Target, the TRAP-T-associated universal stress protein TeaD from Burkholderiales: MYKKILVPLDASQTAQAAAEHAIALARECHAALRFLNVLDFSALVGVVPSIVQVTHGDARLLLDDWVGRATQWGLDASSVIAETGPEQPNVADAVVGAATDWGADLIAIGSHGRSGVRHLVLGSVAEAVARASSVPVLIVHP

Starting binder, a nanobody (VHH): QVQLQESGGGLVQAGGSLRLSCAASGSDFTPSLMGWYRQAPGKQREFVAISGLLATDYAGSVKGRFTISRDNAKNTVYLQMNSLEPEDTAVYYCNVLVDGKDYWGQGTQVTVSA

Folding the sequences together gives this model.
């Protein structure tokens, strides 16, 4: 069914649940996984080099951990860091762009990010991805 | 509304050590970026150290002498300052970045005597 599942994530509990579900689904489908972290500097004014370095470092360590987990299950797993910018000005655009660039046939994403309010409406990034995606979007609750 | 409370400053002789603390309150989130800046008299505020959730970085002038760490359960960031020099004398400010906004503590004075 699915062959290439893109998993956008951050350090949040909802992102963990989405990543765990995507691993289980990839095992069933024999699908490849790609974990994605989007660095959104568009909301920051005066970004200094140390902020960029630490943000990239955090992203690399998070993604490496999940690739390792998926590989321990025998899955074909990889990761990518994307940044918002002129061609992809928001997180949702960066997620959809990464899906297109890799040829994902499913996006698995948590219902809320780090700032989400529990048991409320769908988070803004997940909603925007679902609206913009040309492939199925699986929204995972923790 | 994030509020920051710094502590741990004081007067110390050169070669001594101090540990600064900064607790963040007023929100149900764990800040992704917490850091320390300092301002010496007559100078602009300068970067000292920053911690993400996992990674850290330091100004060149303090690398090897200062260590940043954090306790995410308490939303608290620490700065261990060793081998202090008179040039480290400054008001030290805690900083948290949330959704593109800087939040700053009131500052704590660190004075290093020769």
């Amino acid at each position: 069914m699915y062959k290439k599942i893109l998993v956008p994530l951050d350090a949040s509990q909802t992102a963990q649940a989405a990543a765990e579900h995507a691993i289980a689904l990839a095992r069933e489908c024999h699908a490849a996984l790609r974990f994605l972290n989007v660095l959104d500097f568009s909301a920051l004014v005066g970004v200094v080099p140390s902020i960029v370095q630490v943000t990239h470092g955090d992203a690399r360590l998070l993604l490496d951990d999940w690739v390792g987990r998926a590989t321990q299950w025998g899955l074909d797993a990889s990761s990518v860091i994307a940044e918002t910018g002129p061609e992809q000005p928001n997180v949702a655009d960066a997620v959809v762009g990464a899906a297109t660039d890799w040829g994902a046939d499913l996006i698995a994403i948590g219902s809320h990010g780090r700032s989400g309010v529990r048991h409320l409406v769908l988070g803004s990034v997940a909603e925007a991805v679902a609206r913009a995606s040309s492939v199925p979007v699986l929204i995972v609750h923790p | 509304q994030v509020q920051l409370q710094e502590s741990g400053g004081g007067l110390v002789q050169a070669g001594g050590s101090l540990r600064l603390s900064c607790a963040a309150s007023g929100s149900d989130f764990t800040p992704s970026l917490m850091g320390w800046y300092r301002q010496a008299p007559g100078k602009q505020r300068e970067f000292v150290a920053i911690s993400g959730l996992l990674a850290t970085d330091y100004a060149g002038s303090v690398k090897g002498r200062f260590t940043i760490s954090r306790d995410n359960a308490k939303n608290t960031v620490y700065l261990q300052m060793n081998s202090l020099e008179p040039e480290d004398t400054a008001v030290y400010y805690c900083n948290v970045l949330v959704d593109g906004k800087d939040y700053w503590g009131q500052g704590t004075q660190v004075t290093v005597s020769a």

The site on TeaD centered on a loop running from Leu44 to Val48 and the helical stretch after it, which included Ser50, Ile51, Gln53, Val54, Gly57, Asp58, Leu61 and Leu62. Both chains are numbered sequentially, without an antibody scheme.

All structures and outcomes here were computed, and none was checked by experiment. Each variant was made from the best design up to that point, called the parent. The starting nanobody could not be placed on the target with confidence.

## Variant 1

The Thr30→Pro + Ala55→Leu variant was predicted to bind worse than the parent. It stiffened CDR1 and added nonpolar bulk to CDR2, but neither design had a reliable pose from which to read a cause.

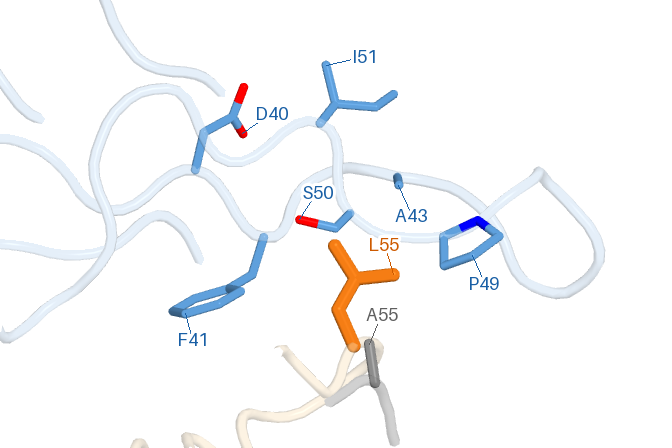
Ala55→Leu near target Phe41, Ser50 and Ile51, with the parent overlaid on the variant's pose (old side chain gray, new one orange, target residues blue). Dashes in these pictures mark polar contacts in a single prediction; the text counts only contacts that most of the models share.

## Variant 2

For this binder, Gly52→Tyr was predicted to hinder binding. An aromatic ring replaced the most flexible residue type in CDR2, and the nanobody's placement remained uncertain.

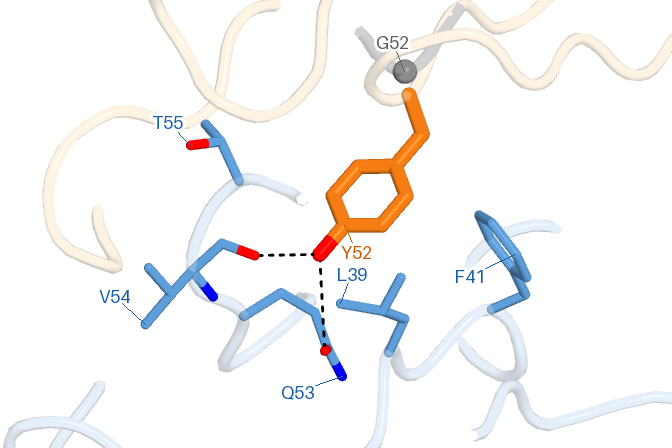
Gly52→Tyr near target Phe41, Gln53 and Val54, with the parent overlaid on the variant's pose.

## Variant 3

Modeling suggested that Leu53→Lys loosened binding relative to the parent. It put a positive charge in place of a hydrophobic CDR2 side chain, with no trustworthy contacts to explain the loss.

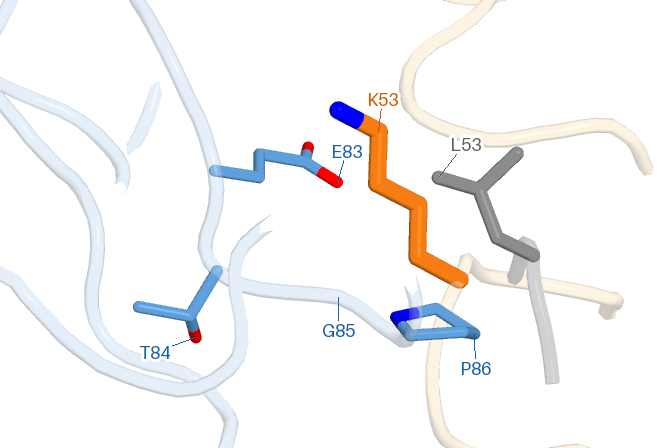
Leu53→Lys near target Glu83 to Pro86, with the parent overlaid on the variant's pose.

## Variant 4

Phe29→Ser + Asp57→Gly seemed to hurt predicted binding. CDR1 lost a ring and CDR2 a charge, but their effects could not be separated, and the pose stayed unresolved.

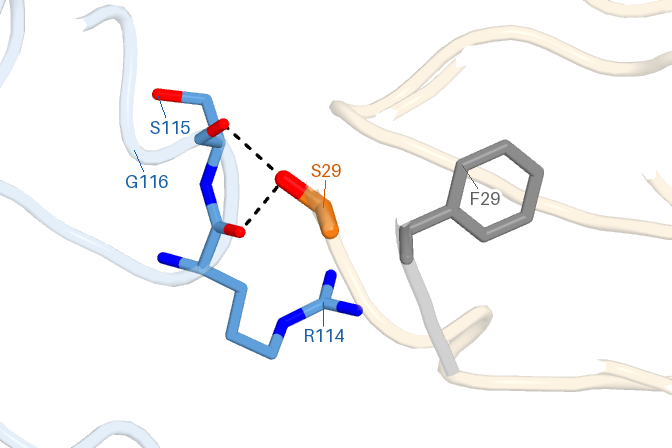
Phe29→Ser near target Arg114, Ser115 and Gly116.

## Variant 5

The Leu53→Asn variant was expected to bind worse, again without a dependable pose. A neutral polar residue had now failed to replace this leucine, just as a charged one had.

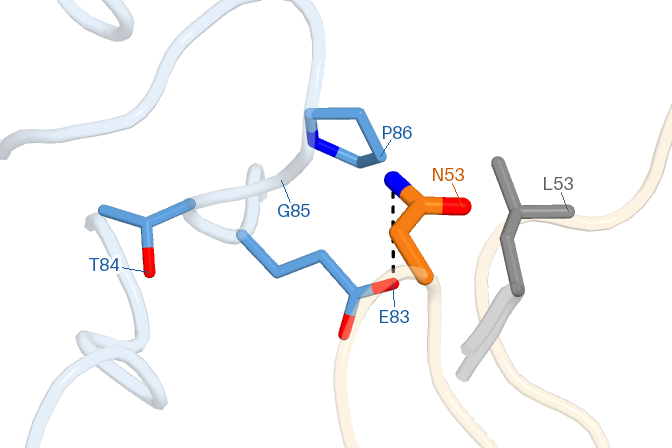
Leu53→Asn near target Glu83 to Pro86, with the parent overlaid on the variant's pose.

## Variant 6

Pro31→Gln + Asp57→Ser was neutral for predicted binding. Removing a CDR1 proline and a CDR2 charge left the placement as uncertain as before, and the starting design remained the parent.

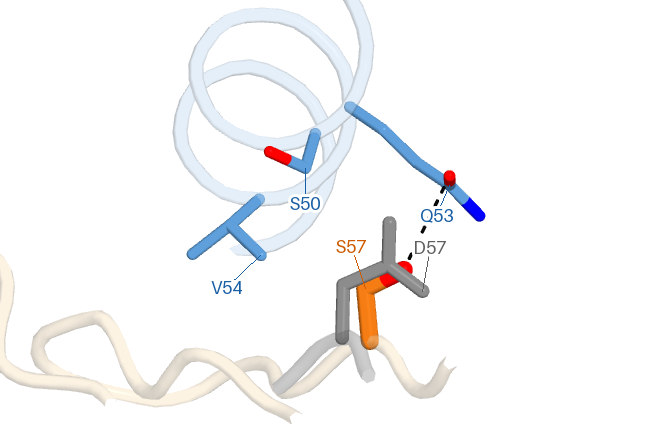
Asp57→Ser near target Ser50, Gln53 and Val54.

## Variant 7

The modeled complex suggested that Leu97→Pro greatly tightened binding, and this variant became the parent. The nanobody now had a confident pose, although Pro97, in CDR3, made no persistent contact with the target. Proline restricts the backbone, so it may have acted indirectly by shaping the loop.

In this pose, CDR2 lay along the target's helix. Binder Ile50 rested against target Ser50, Ile51 and Val54, and the backbone of binder residues 53 to 55 hydrogen-bonded to target Asp58.

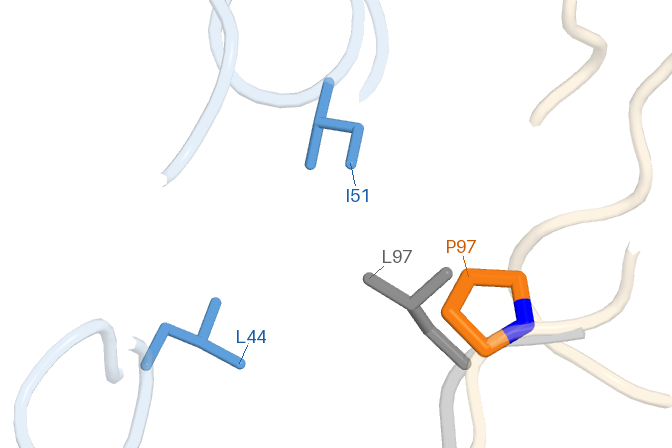
Leu97→Pro near target Leu44 and Ile51.

## Variant 8

The Asp102→Val change appeared to hurt predicted binding. In CDR3, the aspartate had made no lasting contact, whereas the valine touched target Val45. That pairing was chemically reasonable, so the contacts did not explain the decline.

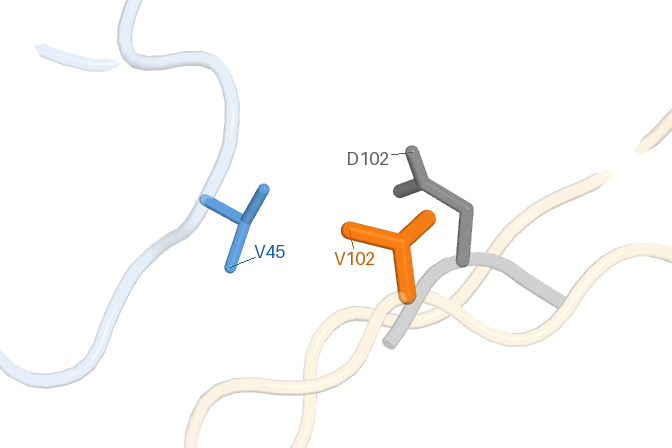
Asp102→Val near target Val45.

## Variant 9

The Thr30→Pro variant was predicted to bind about as well as the parent. Thr30, in CDR1, had no regular partner, while the backbone of Pro30 accepted a hydrogen bond from target Arg114. The new bond brought no evident benefit, and the change was not kept.

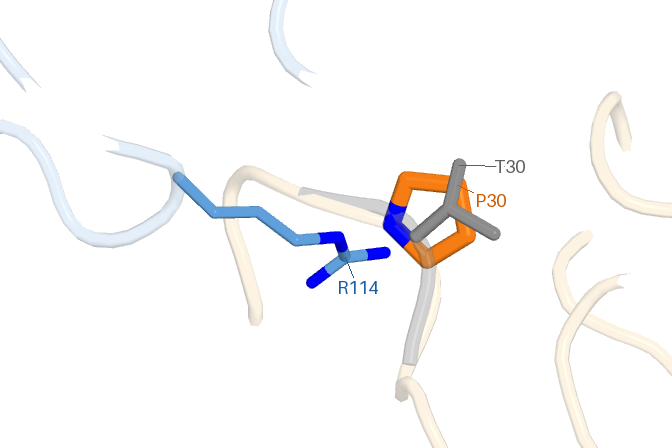
Thr30→Pro near target Arg114.

## Variant 10

For this binder, Leu53→Val hindered computed binding. The backbone hydrogen bond to target Asp58 survived, leaving the loss unexplained by contacts. Since lysine and asparagine had also done worse, leucine's particular shape may have helped support CDR2.

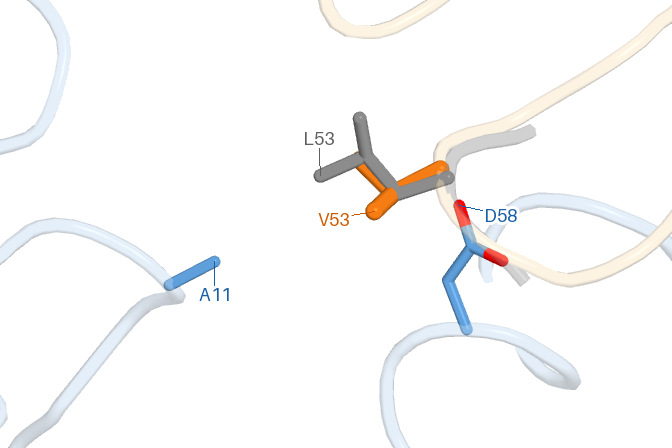
Leu53→Val near target Ala11 and Asp58.

## Variant 11

The model suggested that Ile50→Val + Asp57→Met, both in CDR2, loosened binding. The shorter Val50 still met target Ser50 and Val54 but no longer reached Ile51. Met57 gave up the aspartate's hydrogen bond to target Ser50 and lay against Gln53 and Val54 instead.

Nearby, binder Leu54 gained contact with target Asp58 and Leu62, while binder Ala55 lost target Val54. Poorer coverage of Ile51 was a plausible cost, though neither change was tested alone.

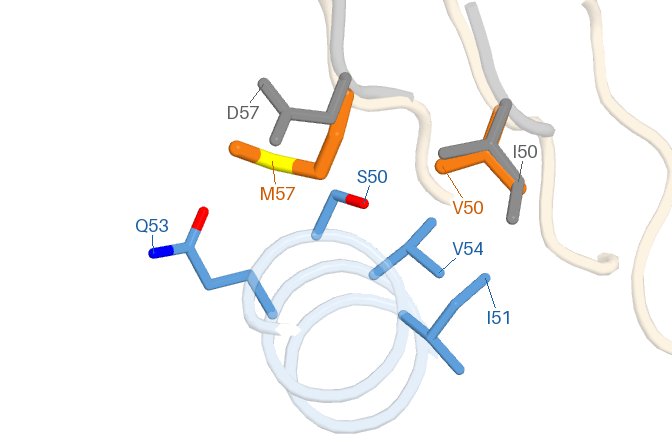
Ile50→Val + Asp57→Met near target Ser50, Ile51, Gln53 and Val54.

## Variant 12

Gly52→Leu + Leu53→Met seemed to hurt predicted binding severely, and the pose became unreliable. In the parent, Gly52 had grazed target Val54 and Asp58, right beside the backbone bond from binder Leu53 to Asp58. A leucine at 52 may have crowded this close approach, although the methionine could also have contributed.

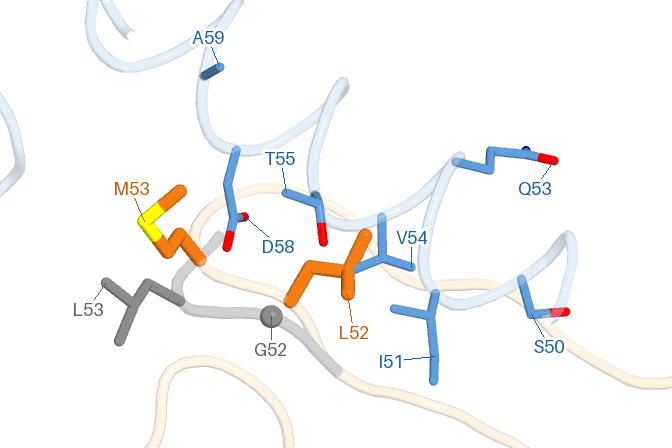
Gly52→Leu + Leu53→Met near target Val54, Thr55 and Asp58, with the variant overlaid on the parent's pose.

## Variant 13

The Leu33→Ile + Leu53→His + Thr56→Phe + Asp57→Tyr variant was predicted to bind far worse and had no credible placement. Binder Leu33, in CDR1, had lightly brushed target Ile51, Val54 and Thr55, and binder Thr56 had skimmed Val54. Binder Leu53 and Asp57 had hydrogen-bonded to target Asp58 and Ser50, respectively. The new rings may have overloaded CDR2, but no single change could be blamed.

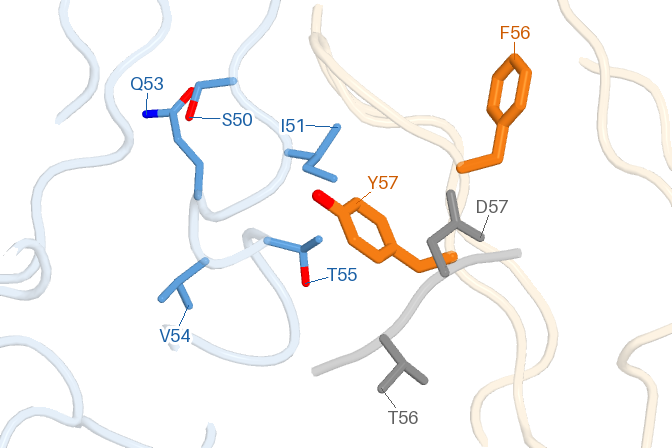
Thr56→Phe + Asp57→Tyr near target Ser50, Gln53 and Val54.

## Variant 14

Ser32→Ile + Leu33→Tyr + Ala55→Tyr + Thr56→Val greatly hindered predicted binding, and the pose was again lost. Isoleucine lacked the hydroxyl of binder Ser32, which had hydrogen-bonded to target Arg114. The tyrosines replaced binder Leu33, close to the helix, and Ala55, which had nestled against target Val54 and Gly57. Crowding was a possible cause, but the changes were confounded.

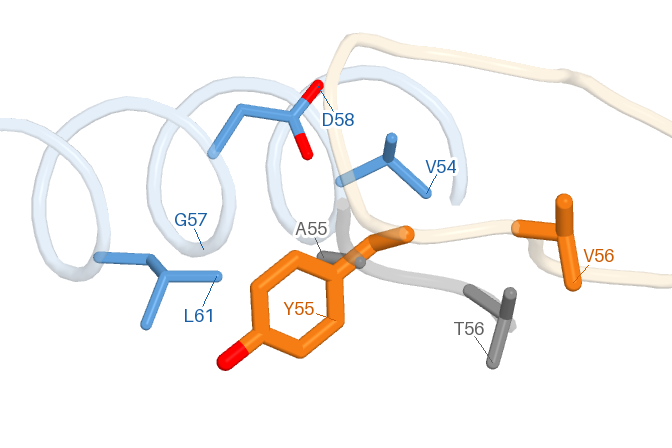
Ala55→Tyr + Thr56→Val near target Val54, Gly57, Asp58 and Leu61.

## Variant 15

The modeled complex suggested that Gly52→Ala + Leu53→Ile loosened binding. Ala52 pressed on target Val54 and Asp58, which glycine had only grazed, and Ile53 kept the backbone bond to Asp58. Every larger residue tried at 52 had come in a poorer variant, consistent with a tight space, although the change at 53 could equally have been responsible here.

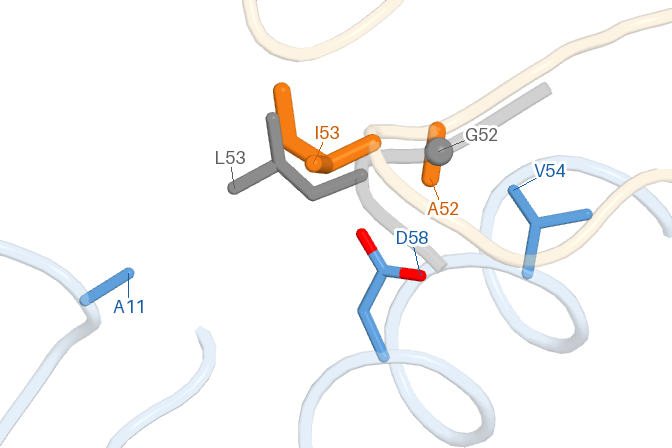
Gly52→Ala + Leu53→Ile near target Ala11, Val54 and Asp58.

## Variant 16

Asp57→Leu + Asp102→Val appeared to help predicted binding, and both changes passed into the new parent. Leu57 traded the aspartate's hydrogen bond to target Ser50 for contact with Gln53. Val102, replacing an aspartate with no stable partner, settled against target Leu44, Gly46 and Ile51 and formed a backbone-to-backbone hydrogen bond with Val45.

Elsewhere, binder Tyr37, in the framework, met target Val48 and took over hydrogen bonding to Ser50. Binder Leu33 gained firmer contact with target Val54, while binder Ala55 lost its contact there.

Asp102→Val alone had been unfavorable, so its value apparently depended on context. Replacing both charges may have let the binder seat differently on this largely nonpolar surface, though Asp57→Leu was never tested alone.

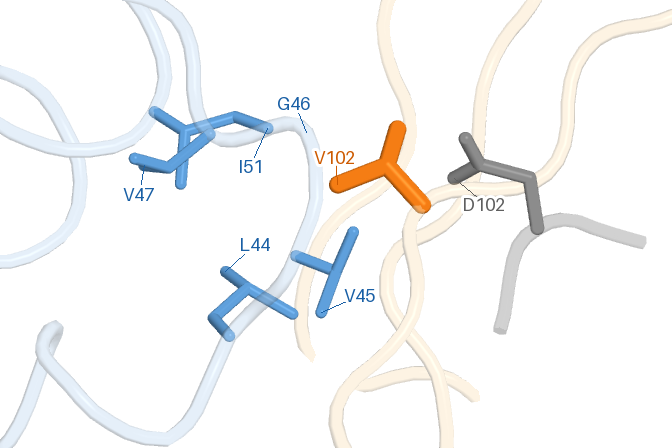
Asp102→Val near target Leu44, Val45, Gly46, Val47 and Ile51.

## Variant 17

The Leu33→Trp variant was predicted to bind far worse, with no secure pose. Binder Leu33 had fitted against target Ile51 and Val54, and the much larger indole probably could not be accommodated there. The earlier tyrosine variant was consistent with such a size limit.

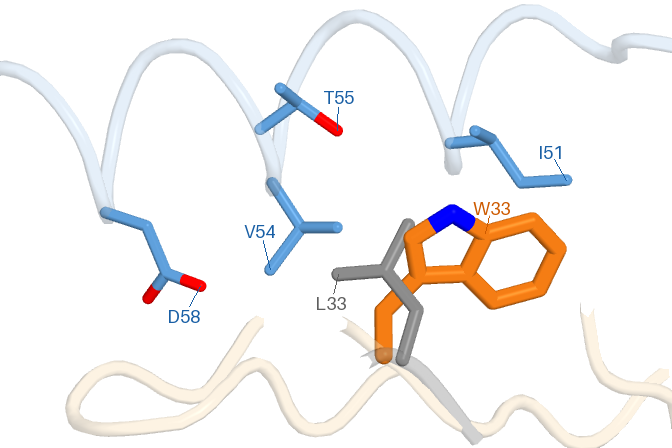
Leu33→Trp near target Ile51, Val54, Thr55 and Asp58, with the variant overlaid on the parent's pose.

## Variant 18

For this binder, Thr30→Pro + Leu33→Val + Leu54→Tyr + Ala55→Leu helped predicted binding, and all were kept. Pro30, like the threonine, had no consistent contact. The smaller Val33 retained target Val54 but released Ile51, which binder Pro97 now touched.

In CDR2, Tyr54 lay against target Asp58 and Leu61, where leucine had met Leu61 and Leu62. Leu55 spanned target Val54, Gly57 and Leu61, where alanine had reached Gly57 and Asp58. Both positions kept their backbone bonds to Asp58.

Fuller coverage of the helix may have driven the gain, but the credit could not be divided. Thr30→Pro + Ala55→Leu had fared worse in the starting design, again pointing to context.

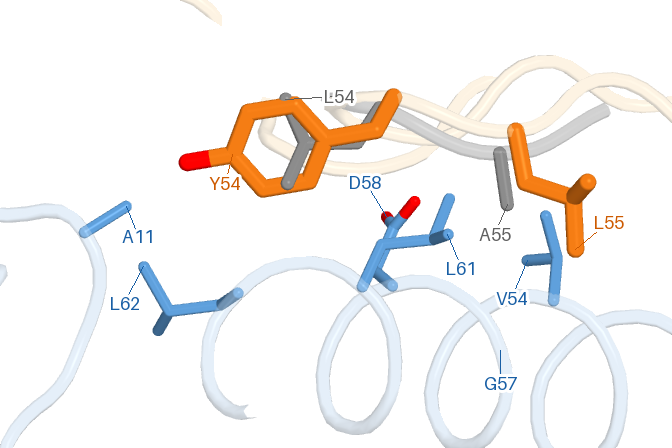
Leu54→Tyr + Ala55→Leu near target Val54, Gly57, Asp58, Leu61 and Leu62.

## The resulting design

Variant 18 was the best overall, with a confident modeled interface and far better predicted binding than the start. It carried Thr30→Pro + Leu33→Val + Leu54→Tyr + Ala55→Leu + Asp57→Leu + Leu97→Pro + Asp102→Val.

Final sequence: QVQLQESGGGLVQAGGSLRLSCAASGSDFPPSVMGWYRQAPGKQREFVAISGLYLTLYAGSVKGRFTISRDNAKNTVYLQMNSLEPEDTAVYYCNVPVDGKVYWGQGTQVTVSA

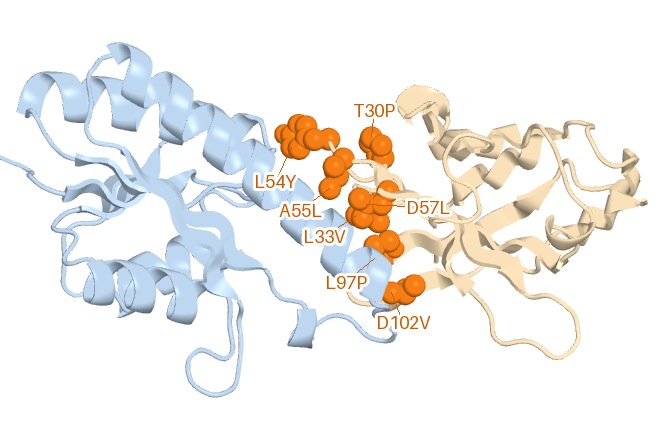
The whole final complex, with the target pale blue, the binder pale orange and side chains that differ from the start shown as orange spheres.

## What the target wanted

The predictions favored nonpolar side chains anchored by backbone hydrogen bonds. At the target's loop, CDR3 did best with proline at 97, against Leu44 and Ile51, and with valine at 102 when leucine occupied 57. The backbones of binder Gly100 and Val102 paired with that of target Val45.

Along the helix, the favored binder had aliphatic residues at 33, 50, 55 and 57 surrounding target Val54, with Tyr54 and Leu55 covering target Leu61. The backbone of binder residues 53 to 55 held target Asp58. Framework Tyr37 and Phe47 met target Ser50, with the tyrosine supplying a hydrogen bond.

The predictions argued against large aromatics at binder position 33, against replacing Leu53 and, less directly, against enlarging Gly52 or shortening Ile50. They also cautioned against judging a change by added contacts alone, or assuming that its effect would carry over from one parent to another.